Interviewer: One glutamate stands out on this target, an AlpA family phage regulatory protein from Pseudomonadota: it sits on a helix, with three aromatic side chains and an arginine of the starting nanobody gathered around it.

The target sequence is: MVSPLLRRPKVQSASGLSRSTLYLRISQGLWTKPVSLGGRSVAWPESEIMALNAARIAGLPNDEVRLLVKQLEAARSQIAKGVSSNEKAKL

The starting nanobody is: EVQLVESGGGLVQPGGSLRLSCAASGYIFSILFMGWYRQAPGKGREFVAAITRSGSTVYADSVKGRFTISRDNSKNTVYLQMNSLRAEDTAVYYCAALRFGPGFTRYWGQGTQVTVSS

The predicted pose of the binder on its target:
């Protein structure tokens, strides 16, 4: 399943983050890096925004949030490569 | 639900090594990552290390370079190799699993005692 891609203003309204806070969190590994749409255009999958919001609501420590960010970014590669059905069946 | 069974705790000298194991069973297909927390006497439970199904890892600063987390997916087992142990590593070590969707659910093992003492 492929989630919608949201531009920065929608990410800010969905997360409640200022622009500067969003990019600070990206630099700290606490938010996923955007996906390039070509040129200077970037966006984030909505599913990642929802997962990261849930992590803040649940109060996950920063180390676990960093691991979640790595997992979310890794999942992008599996979508692009056609993820093995064995991994999906287990999930 | 998810069941976590730890083993490998014990008494060890400073500078020594110990390997903890945590076997997971039950509804494990939705587990996002597994890891270890520890609780020293009179302190809160603190994060130690975690690993994803794909092998990505994270470590608390206090253990980085000395502890290594790994997993064997065929056994649904996570390991914590603890080297260069110090007295401050003395704690009950808890295996933890984090499931996502919807929200987050954390599962805990019963804990295994690690004591670093001469």
């Amino acid at each position: 399943m492929v989630s919608p891609l949201l531009r920065r203003p929608k990410v800010q309204s969905a997360s409640g983050l200022s622009r500067s806070t969003l990019y600070l969190r990206i630099s700290q590994g606490l938010w996923t890096k955007p996906v390039s749409l070509g040129g200077r255009s970037v966006a984030w999958p909505e599913s990642e925004i929802m997962a990261l919001n849930a992590a803040r609501i649940a109060g996950l420590p920063n180390d676990e949030v960093r691991l979640l960010v790595k997992q979310l970014e890794a999942a992008r590669s599996q979508i692009a490569k056609g993820v093995s059905s064995n991994e999906k069946a287990k999930l | 639900e998810v069941q976590l069974v730890e083993s490998g705790g014990g008494l060890v000298q400073p500078g020594g090594s110990l390997r903890l194991s945590c076997a997971a069973s039950g509804y494990i297909f939705s587990i996002l990552f597994m890891g270890w927390y520890r609780q020293a006497p009179g302190k809160g439970r603190e994060f130690v290390a975690a690993i994803t199904r794909s092998g990505s890892t994270v470590y608390a600063d206090s253990v980085k370079g000395r502890f290594t987390i790994s997993r064997d997916n065929s056994k649904n087992t996570v390991y914590l190799q603890m080297n260069s142990l110090r007295a401050e590593d003395t704690a009950v070590y808890y295996c933890a699993a984090l499931r996502f969707g919807p929200g987050f659910t954390r599962y805990w093992g019963q804990g295994t005692q690690v004591t670093v003492s001469s």

Numbering runs sequentially along each chain, with no antibody scheme. What kind of evidence do we have?

Designer: Every structure and every shift in binding is computed, and none is checked by measurement. That glutamate is the target's Glu64, met by the binder's Phe33, Tyr37, Phe47 and Arg106. Substitutions are always in the binder, and each step is compared with the best design so far.

Interviewer: We begin with phenylalanine in place of Leu32 and isoleucine in place of Phe100. The old residues, in CDR1 and CDR3, touch the target's Gln71 and Ala51 respectively. How does binding respond?

Designer: Predicted binding suffers, so neither stays. The complex cannot be modelled reliably, which leaves the cause open.

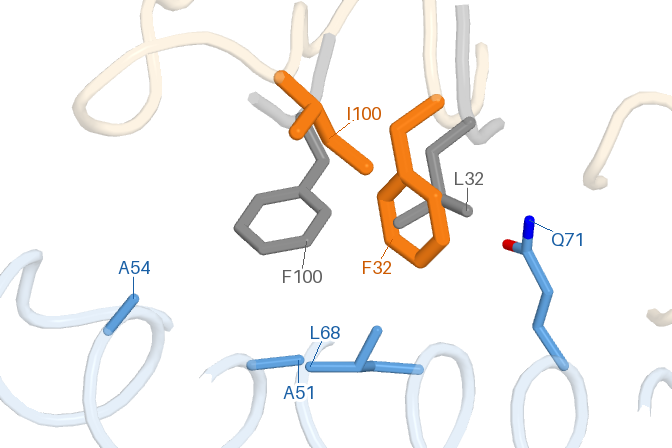
Phenylalanine at 32 and isoleucine at 100 near the target's Gln71 and Ala51, with old side chains gray, new ones orange and target residues blue. Only one of the repeated predictions is pictured each time, with dashes for its possible hydrogen bonds; a bond that most other predictions lack is treated as absent in the text.

Interviewer: Take lysine in place of Phe33, which lies against the target's Glu64 and Leu67, and tryptophan in place of CDR3's Arg106, which forms a salt bridge with Glu64. Is that a downgrade?

Designer: Yes, a large predicted downgrade, with no trustworthy pose. Losing both ring packing and a charge partner at Glu64 is a plausible cause.

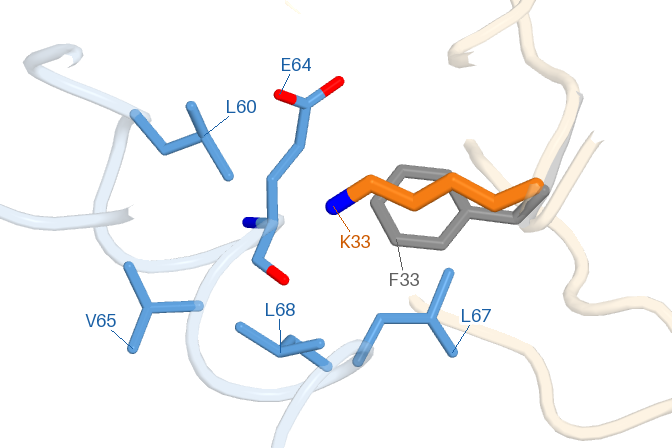
Lysine at 33, laid onto the earlier pose, near the target's Glu64 and Leu67.

Interviewer: In CDR2, serine in place of Thr57, whose backbone hydrogen-bonds to the target's Lys70, and lysine in place of Val58, which touches its Asp63 and Leu67. Enhancing, neutral or detrimental?

Designer: Detrimental, as computed. The binder's placement is too uncertain to explain why.

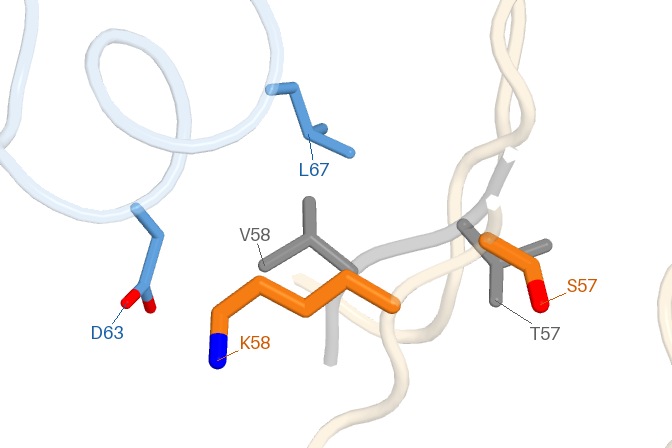
Serine at 57 and lysine at 58 near the target's Asp63 and Leu67.

Interviewer: Now glutamate in place of both Phe29, a CDR1 residue with no lasting target contact, and that same Val58. Keep, cut or indifferent?

Designer: Keep both; predicted binding improves. Glu58 forms a salt bridge with the target's Lys70 and packs against Asp63, Arg66 and Leu67, while Glu29 finds no steady partner. The bridge may outweigh repulsion from Asp63, though neither substitution is tested alone.

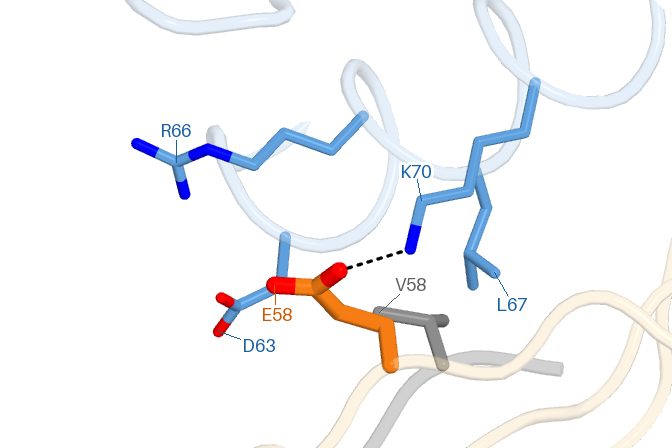
Glutamate at 58 among the target's Asp63, Arg66, Leu67 and Lys70.

Interviewer: What is the effect of valine in place of Leu32, now only grazing the target's Leu68 and Gln71, and threonine in place of CDR2's Ser54, which hydrogen-bonds to Gln71?

Designer: Modelled binding is about unaltered, so neither is adopted. Val32 rests on Leu68 and Gln71, and Thr54 keeps the bond while reaching the target's Ala74. The extra packing apparently adds little.

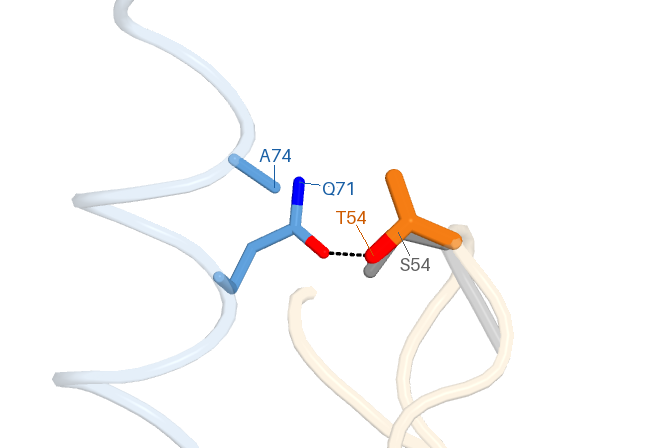
Threonine at 54 beside the target's Gln71 and Ala74.

Interviewer: Is it a downgrade to put arginine in place of Ser30, a CDR1 residue clear of the target, and alanine in place of CDR3's Leu98, which touches the target's Leu60?

Designer: Yes, a predicted downgrade. Neither new residue holds a contact. Alanine is probably too short to cover the hydrophobic Leu60.

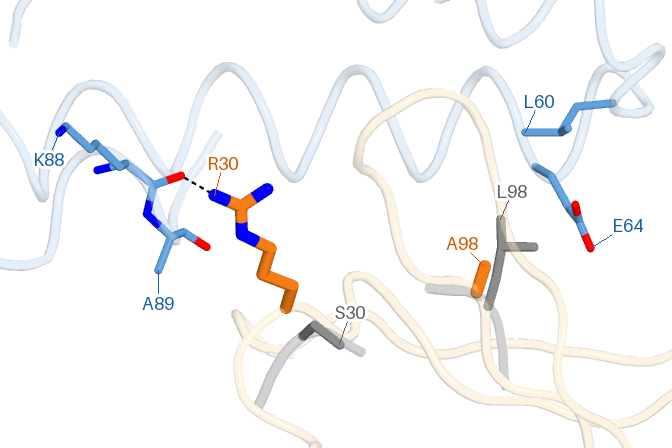
Arginine at 30 and alanine at 98, with the target's Leu60, Glu64 and Lys88.

Interviewer: Classify phenylalanine in place of Leu32, still skimming the target's Leu68 and Gln71, with leucine in place of Phe100, now against its Ala51 and Ala54.

Designer: Detrimental in the prediction. Phe32 packs against the target's Leu67, Leu68 and Gln71, but Leu100 loses touch. A flat ring may cover those small alanines better than a branched chain.

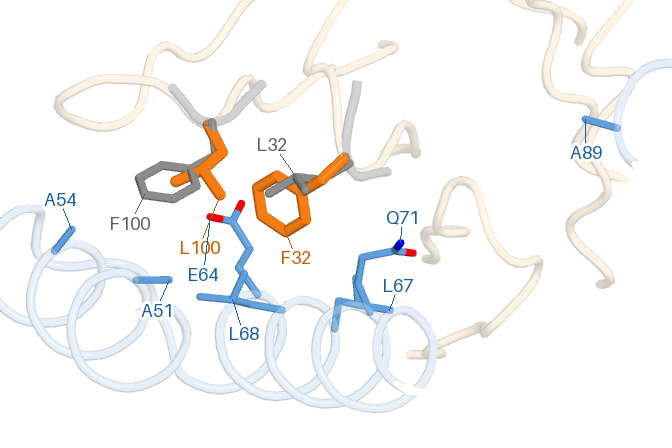
Phenylalanine at 32 and leucine at 100, with the target's Ala51, Ala54, Leu68 and Gln71.

Interviewer: Your call on serine in place of Phe100 and leucine in place of Arg106, the partners of the target's alanines and Glu64 respectively?

Designer: Cut; computed binding worsens sharply, and no dependable pose emerges. The ring and the positive charge vanish together, so either could be responsible.

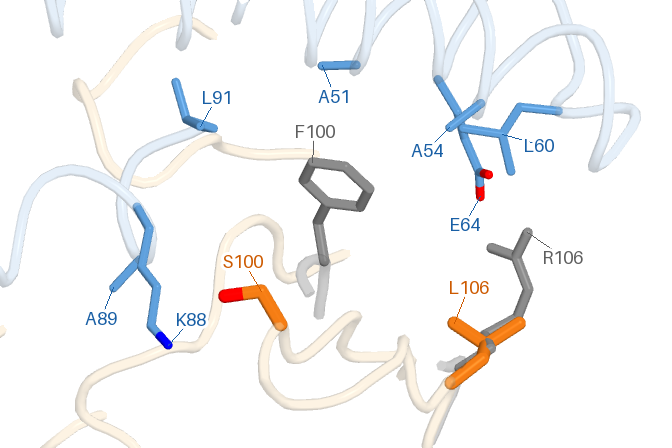
Serine at 100 and leucine at 106, laid onto the earlier pose, near the target's Ala51 and Glu64.

Interviewer: How about isoleucine in place of CDR2's Thr52, which touches the target's Leu67 and Gln71, and aspartate in place of Arg106, the partner of its Glu64?

Designer: Predicted binding suffers badly, again without a reliable structure. Aspartate would face a like charge. Tryptophan, leucine and aspartate at 106 all accompany large losses, suggesting the salt bridge matters, although each comes with another substitution.

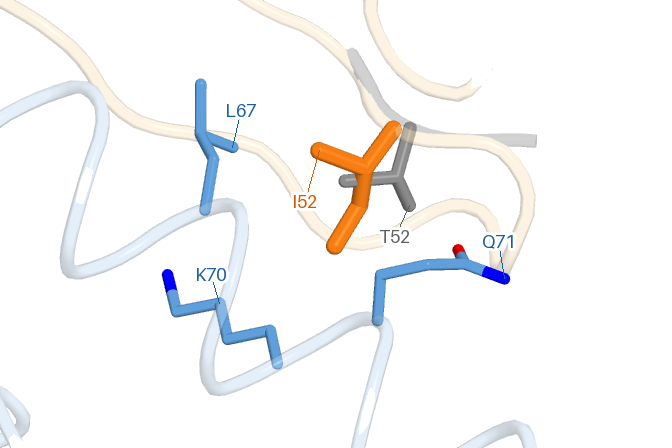
Isoleucine at 52, laid onto the earlier pose, near the target's Leu67 and Gln71.

Interviewer: Would valine in place of Leu32 and tyrosine in place of Phe100 be a downgrade? The old residues still brush the target's Leu68 and Gln71 and cover its Ala51 and Ala54.

Designer: No, a predicted upgrade, and both carry forward. Val32 packs against Leu68 and Gln71, Tyr100 keeps a ring on Ala51, and the binder's Phe104 also reaches Leu68. The helices may fit more snugly, but the credit belongs to the pair.

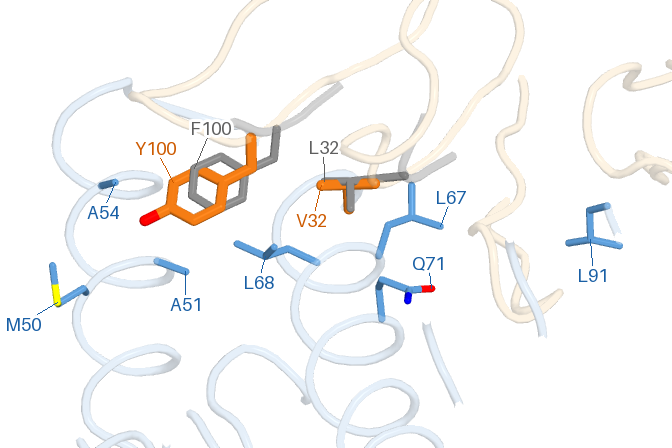
Valine at 32 and tyrosine at 100, with the target's Ala51, Leu68 and Gln71.

Interviewer: Classify glutamine in place of Glu29, which now has a salt bridge to the target's Lys88, and isoleucine in place of Val32, against its Leu68 and Gln71.

Designer: Neutral, as modelled, so we leave them. Ile32 makes the same contacts and Gln29 loses the bridge, which therefore seems dispensable.

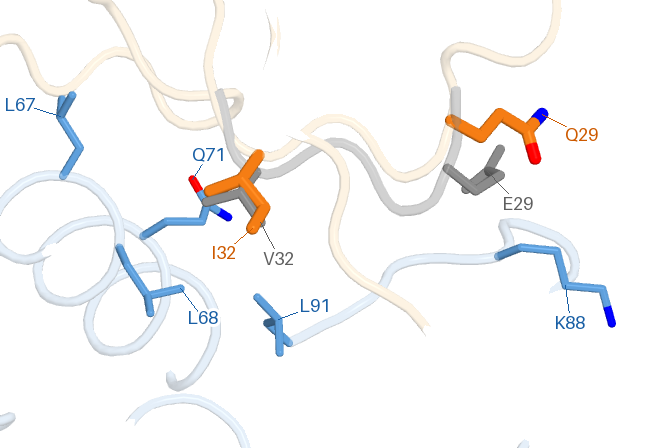
Glutamine at 29 and isoleucine at 32, with the target's Lys88, Leu68 and Gln71.

Interviewer: In CDR3, arginine in place of Gly101 and glycine in place of Pro102, neither in steady contact with the target. Your call?

Designer: Keep both; binding is expected to improve. The new residues make no steady contact either, so contacts don't explain it. Moving a glycine and removing a proline might let the loop settle differently.

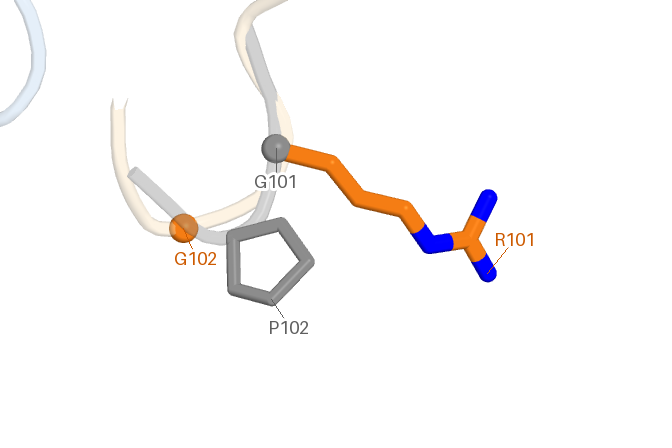
Arginine at 101 and glycine at 102, with no target residue close enough to draw.

Interviewer: What follows from leucine in place of CDR1's Ile28, which has no regular contact, and arginine in place of Glu58, bridged to the target's Lys70?

Designer: Predicted binding is essentially unaltered, and the best design so far stands. Leu28 touches the target's Leu91. Arg58 pairs with its Asp63 but sits near Arg66, and the backbone bond to Lys70 goes. This mixed patch seems to offer either charge both a partner and a repulsion.

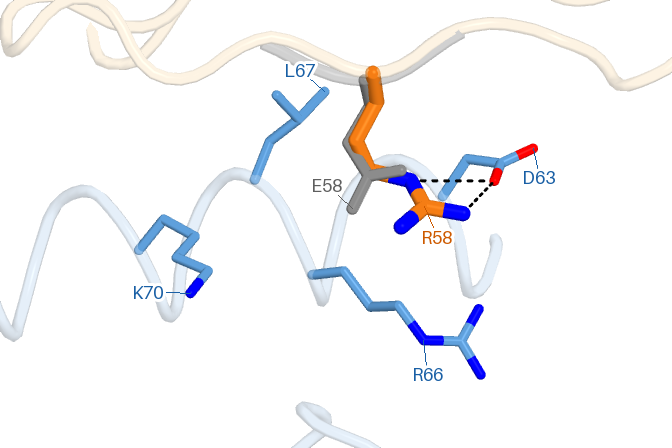
Arginine at 58 among the target's Asp63, Arg66, Leu67 and Lys70.

Interviewer: Consider tyrosine in place of both Phe33, against the target's Glu64 and Leu67, and CDR2's Arg53, whose backbone bonds to its Gln71. A downgrade?

Designer: Yes, by prediction. Tyr53 keeps the backbone bond and Tyr33 gains a hydrogen bond to Glu64, but the framework's Tyr37 loses its own, and Phe47 leaves the target's Asp63 and Leu67. The new hydroxyl may simply displace an existing partner.

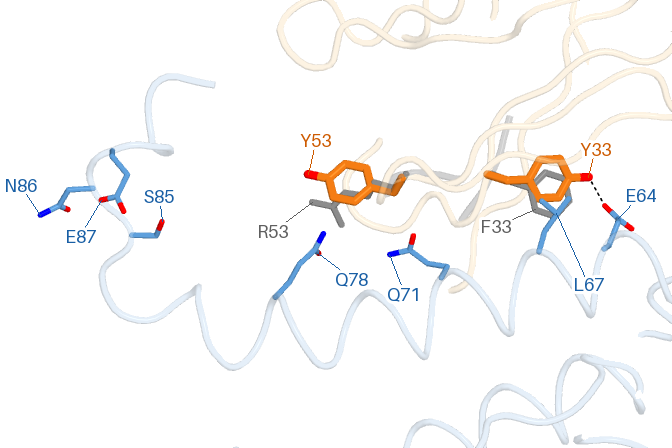
Tyrosines at 33 and 53, with the target's Glu64, Leu67 and Gln71.

Interviewer: Classify arginine in place of CDR2's Ala50, touching the target's Leu67, and leucine in place of CDR3's Phe104, which spans its Ala54, Ala55, Leu60 and Leu68.

Designer: Strongly detrimental, as computed. Arg50 forms salt bridges with the target's Asp63 and Glu64, yet the binder shifts, and Leu104 trades Leu68 for Ala58. Crowding at 50 or the missing ring could outweigh the new bridges.

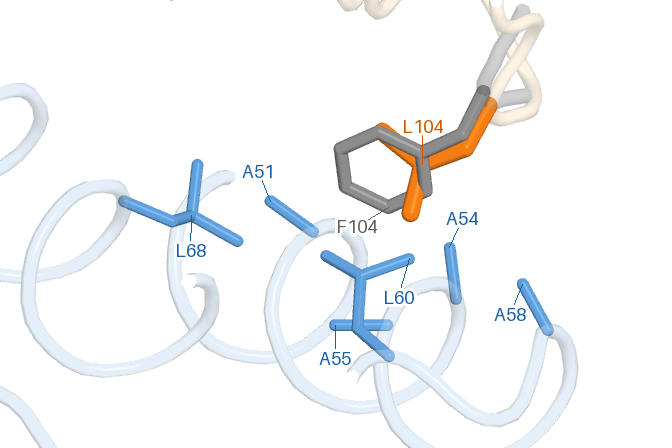
Leucine at 104 near the target's Ala54, Ala55, Ala58, Leu60 and Leu68.

Interviewer: Keep or cut threonine in place of Ser54, bonded to the target's Gln71, and leucine in place of Ser56, against its Lys70?

Designer: Keep both; modelled binding improves. Thr54 retains a hydrogen bond, and Leu56 lies along Lys70 and Gln71, probably covering their nonpolar stems. The pose shifts too: the binder's Tyr37 and Phe47 pack against Glu64, while Val32 leaves Leu68 and Gln71. The gain may be spread across the interface.

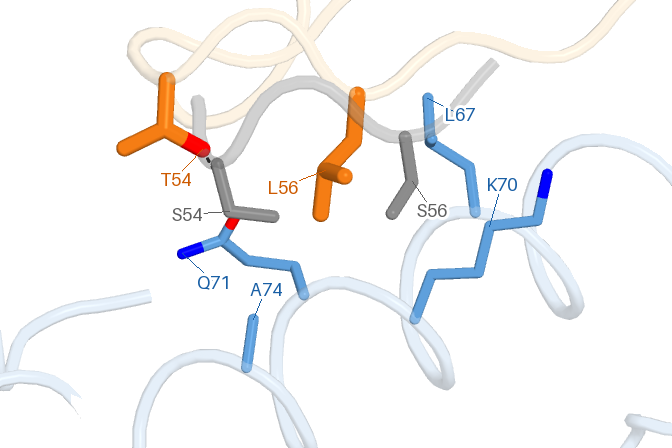
Threonine at 54 and leucine at 56 near the target's Lys70 and Gln71.

Interviewer: Characterise asparagine in place of Thr52, which touches the target's Leu67 and now hydrogen-bonds to Gln71, with phenylalanine in place of Tyr100, against its Ala51 and Leu91.

Designer: Expected binding is about unaltered, so nothing changes. Asn52 bonds to Gln71 but leaves Leu67, and Thr54 loses its bond. Phe100 keeps both contacts, suggesting the ring matters more than the hydroxyl.

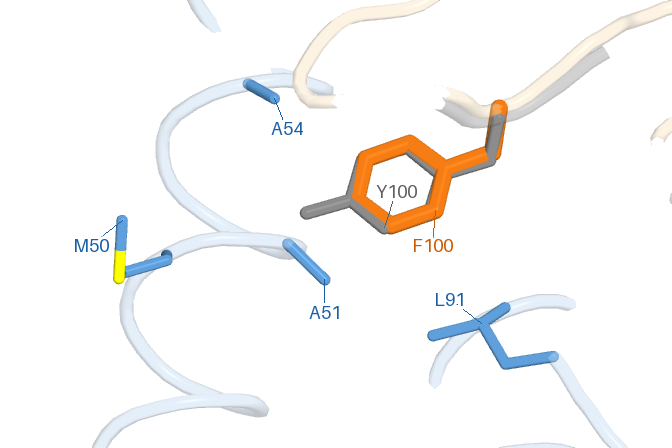
Phenylalanine at 100 near the target's Ala51 and Leu91.

Interviewer: Is methionine in place of Glu58, with isoleucine in place of Phe104, a downgrade? The former pairs with the target's Lys70, and the latter spans its alanines and leucines.

Designer: Yes, a large predicted one. Met58 packs but cannot form the salt bridge, and Ile104 reaches only the target's Ala54 and Ala58, missing both leucines. As with leucine at 104, a smaller side chain seems unable to span this patch.

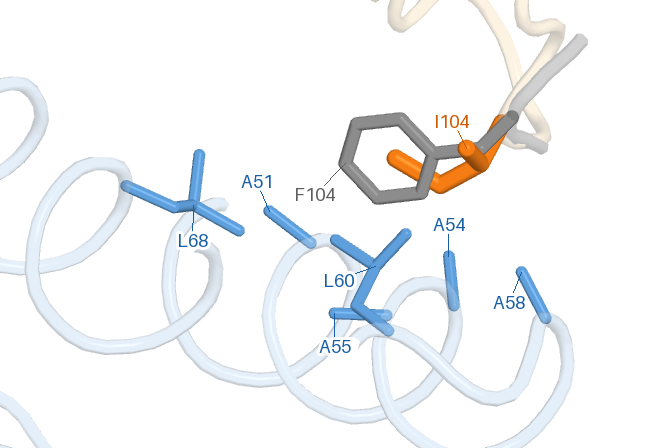
Isoleucine at 104 near the target's Ala54, Ala58, Leu60 and Leu68.

Interviewer: Classify leucine in place of Thr52, hydrogen-bonded to the target's Gln71, and tyrosine in place of Thr57, whose backbone bonds to its Lys70.

Designer: Markedly detrimental in the prediction. Tyr57 keeps the backbone bond, and Leu52 packs against the target's Leu67 and Gln71 without a hydrogen bond. Since asparagine is tolerated at 52 while isoleucine and leucine accompany large losses, polarity there probably helps.

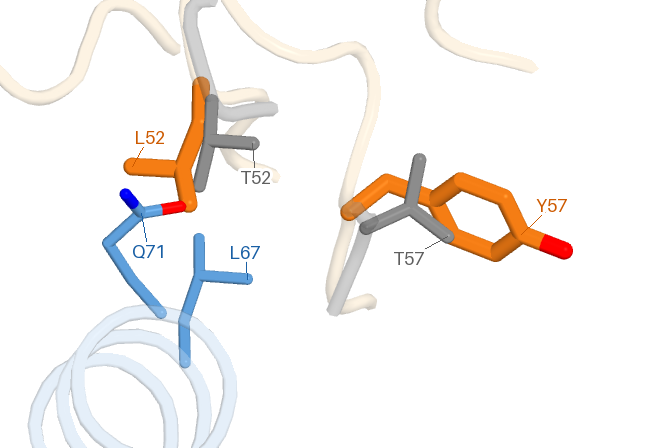
Leucine at 52 and tyrosine at 57 near the target's Leu67 and Gln71.

Interviewer: Which design comes out best overall?

Designer: The one carrying Glu29, Val32, Thr54, Leu56, Glu58, Tyr100, Arg101 and Gly102. It is predicted to bind far better than the start, with a confidently modelled interface.

Its sequence is: EVQLVESGGGLVQPGGSLRLSCAASGYIESIVFMGWYRQAPGKGREFVAAITRTGLTEYADSVKGRFTISRDNSKNTVYLQMNSLRAEDTAVYYCAALRYRGGFTRYWGQGTQVTVSS

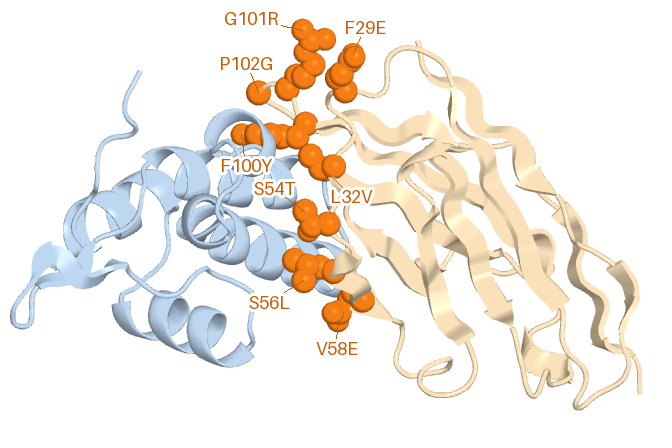
The whole final complex, target pale blue and binder pale orange, with side chains that differ from the start as orange spheres.

Interviewer: So what does this target want from a binder?

Designer: With the caution that substitutions come in pairs, the predictions favor arginine at 106 against the target's Glu64, surrounded by the binder's Phe33, Tyr37 and Phe47. The target's alanine and leucine surface suits rings at 100 and 104, with leucine at 98 covering Leu60. Its Gln71 suits small polar side chains at 52 and 54. Its Lys70 is held by the backbone at 57, leucine at 56 and glutamate at 58, although arginine at 58 is tolerated. Valine or isoleucine serves at 32.

The predictions argue against removing the charge at 106, giving up the rings at 100 or 104, shortening 98, or putting a purely hydrophobic side chain at 52. They also discourage adding partners for Glu64, at 33 or 50, at the expense of contacts already there.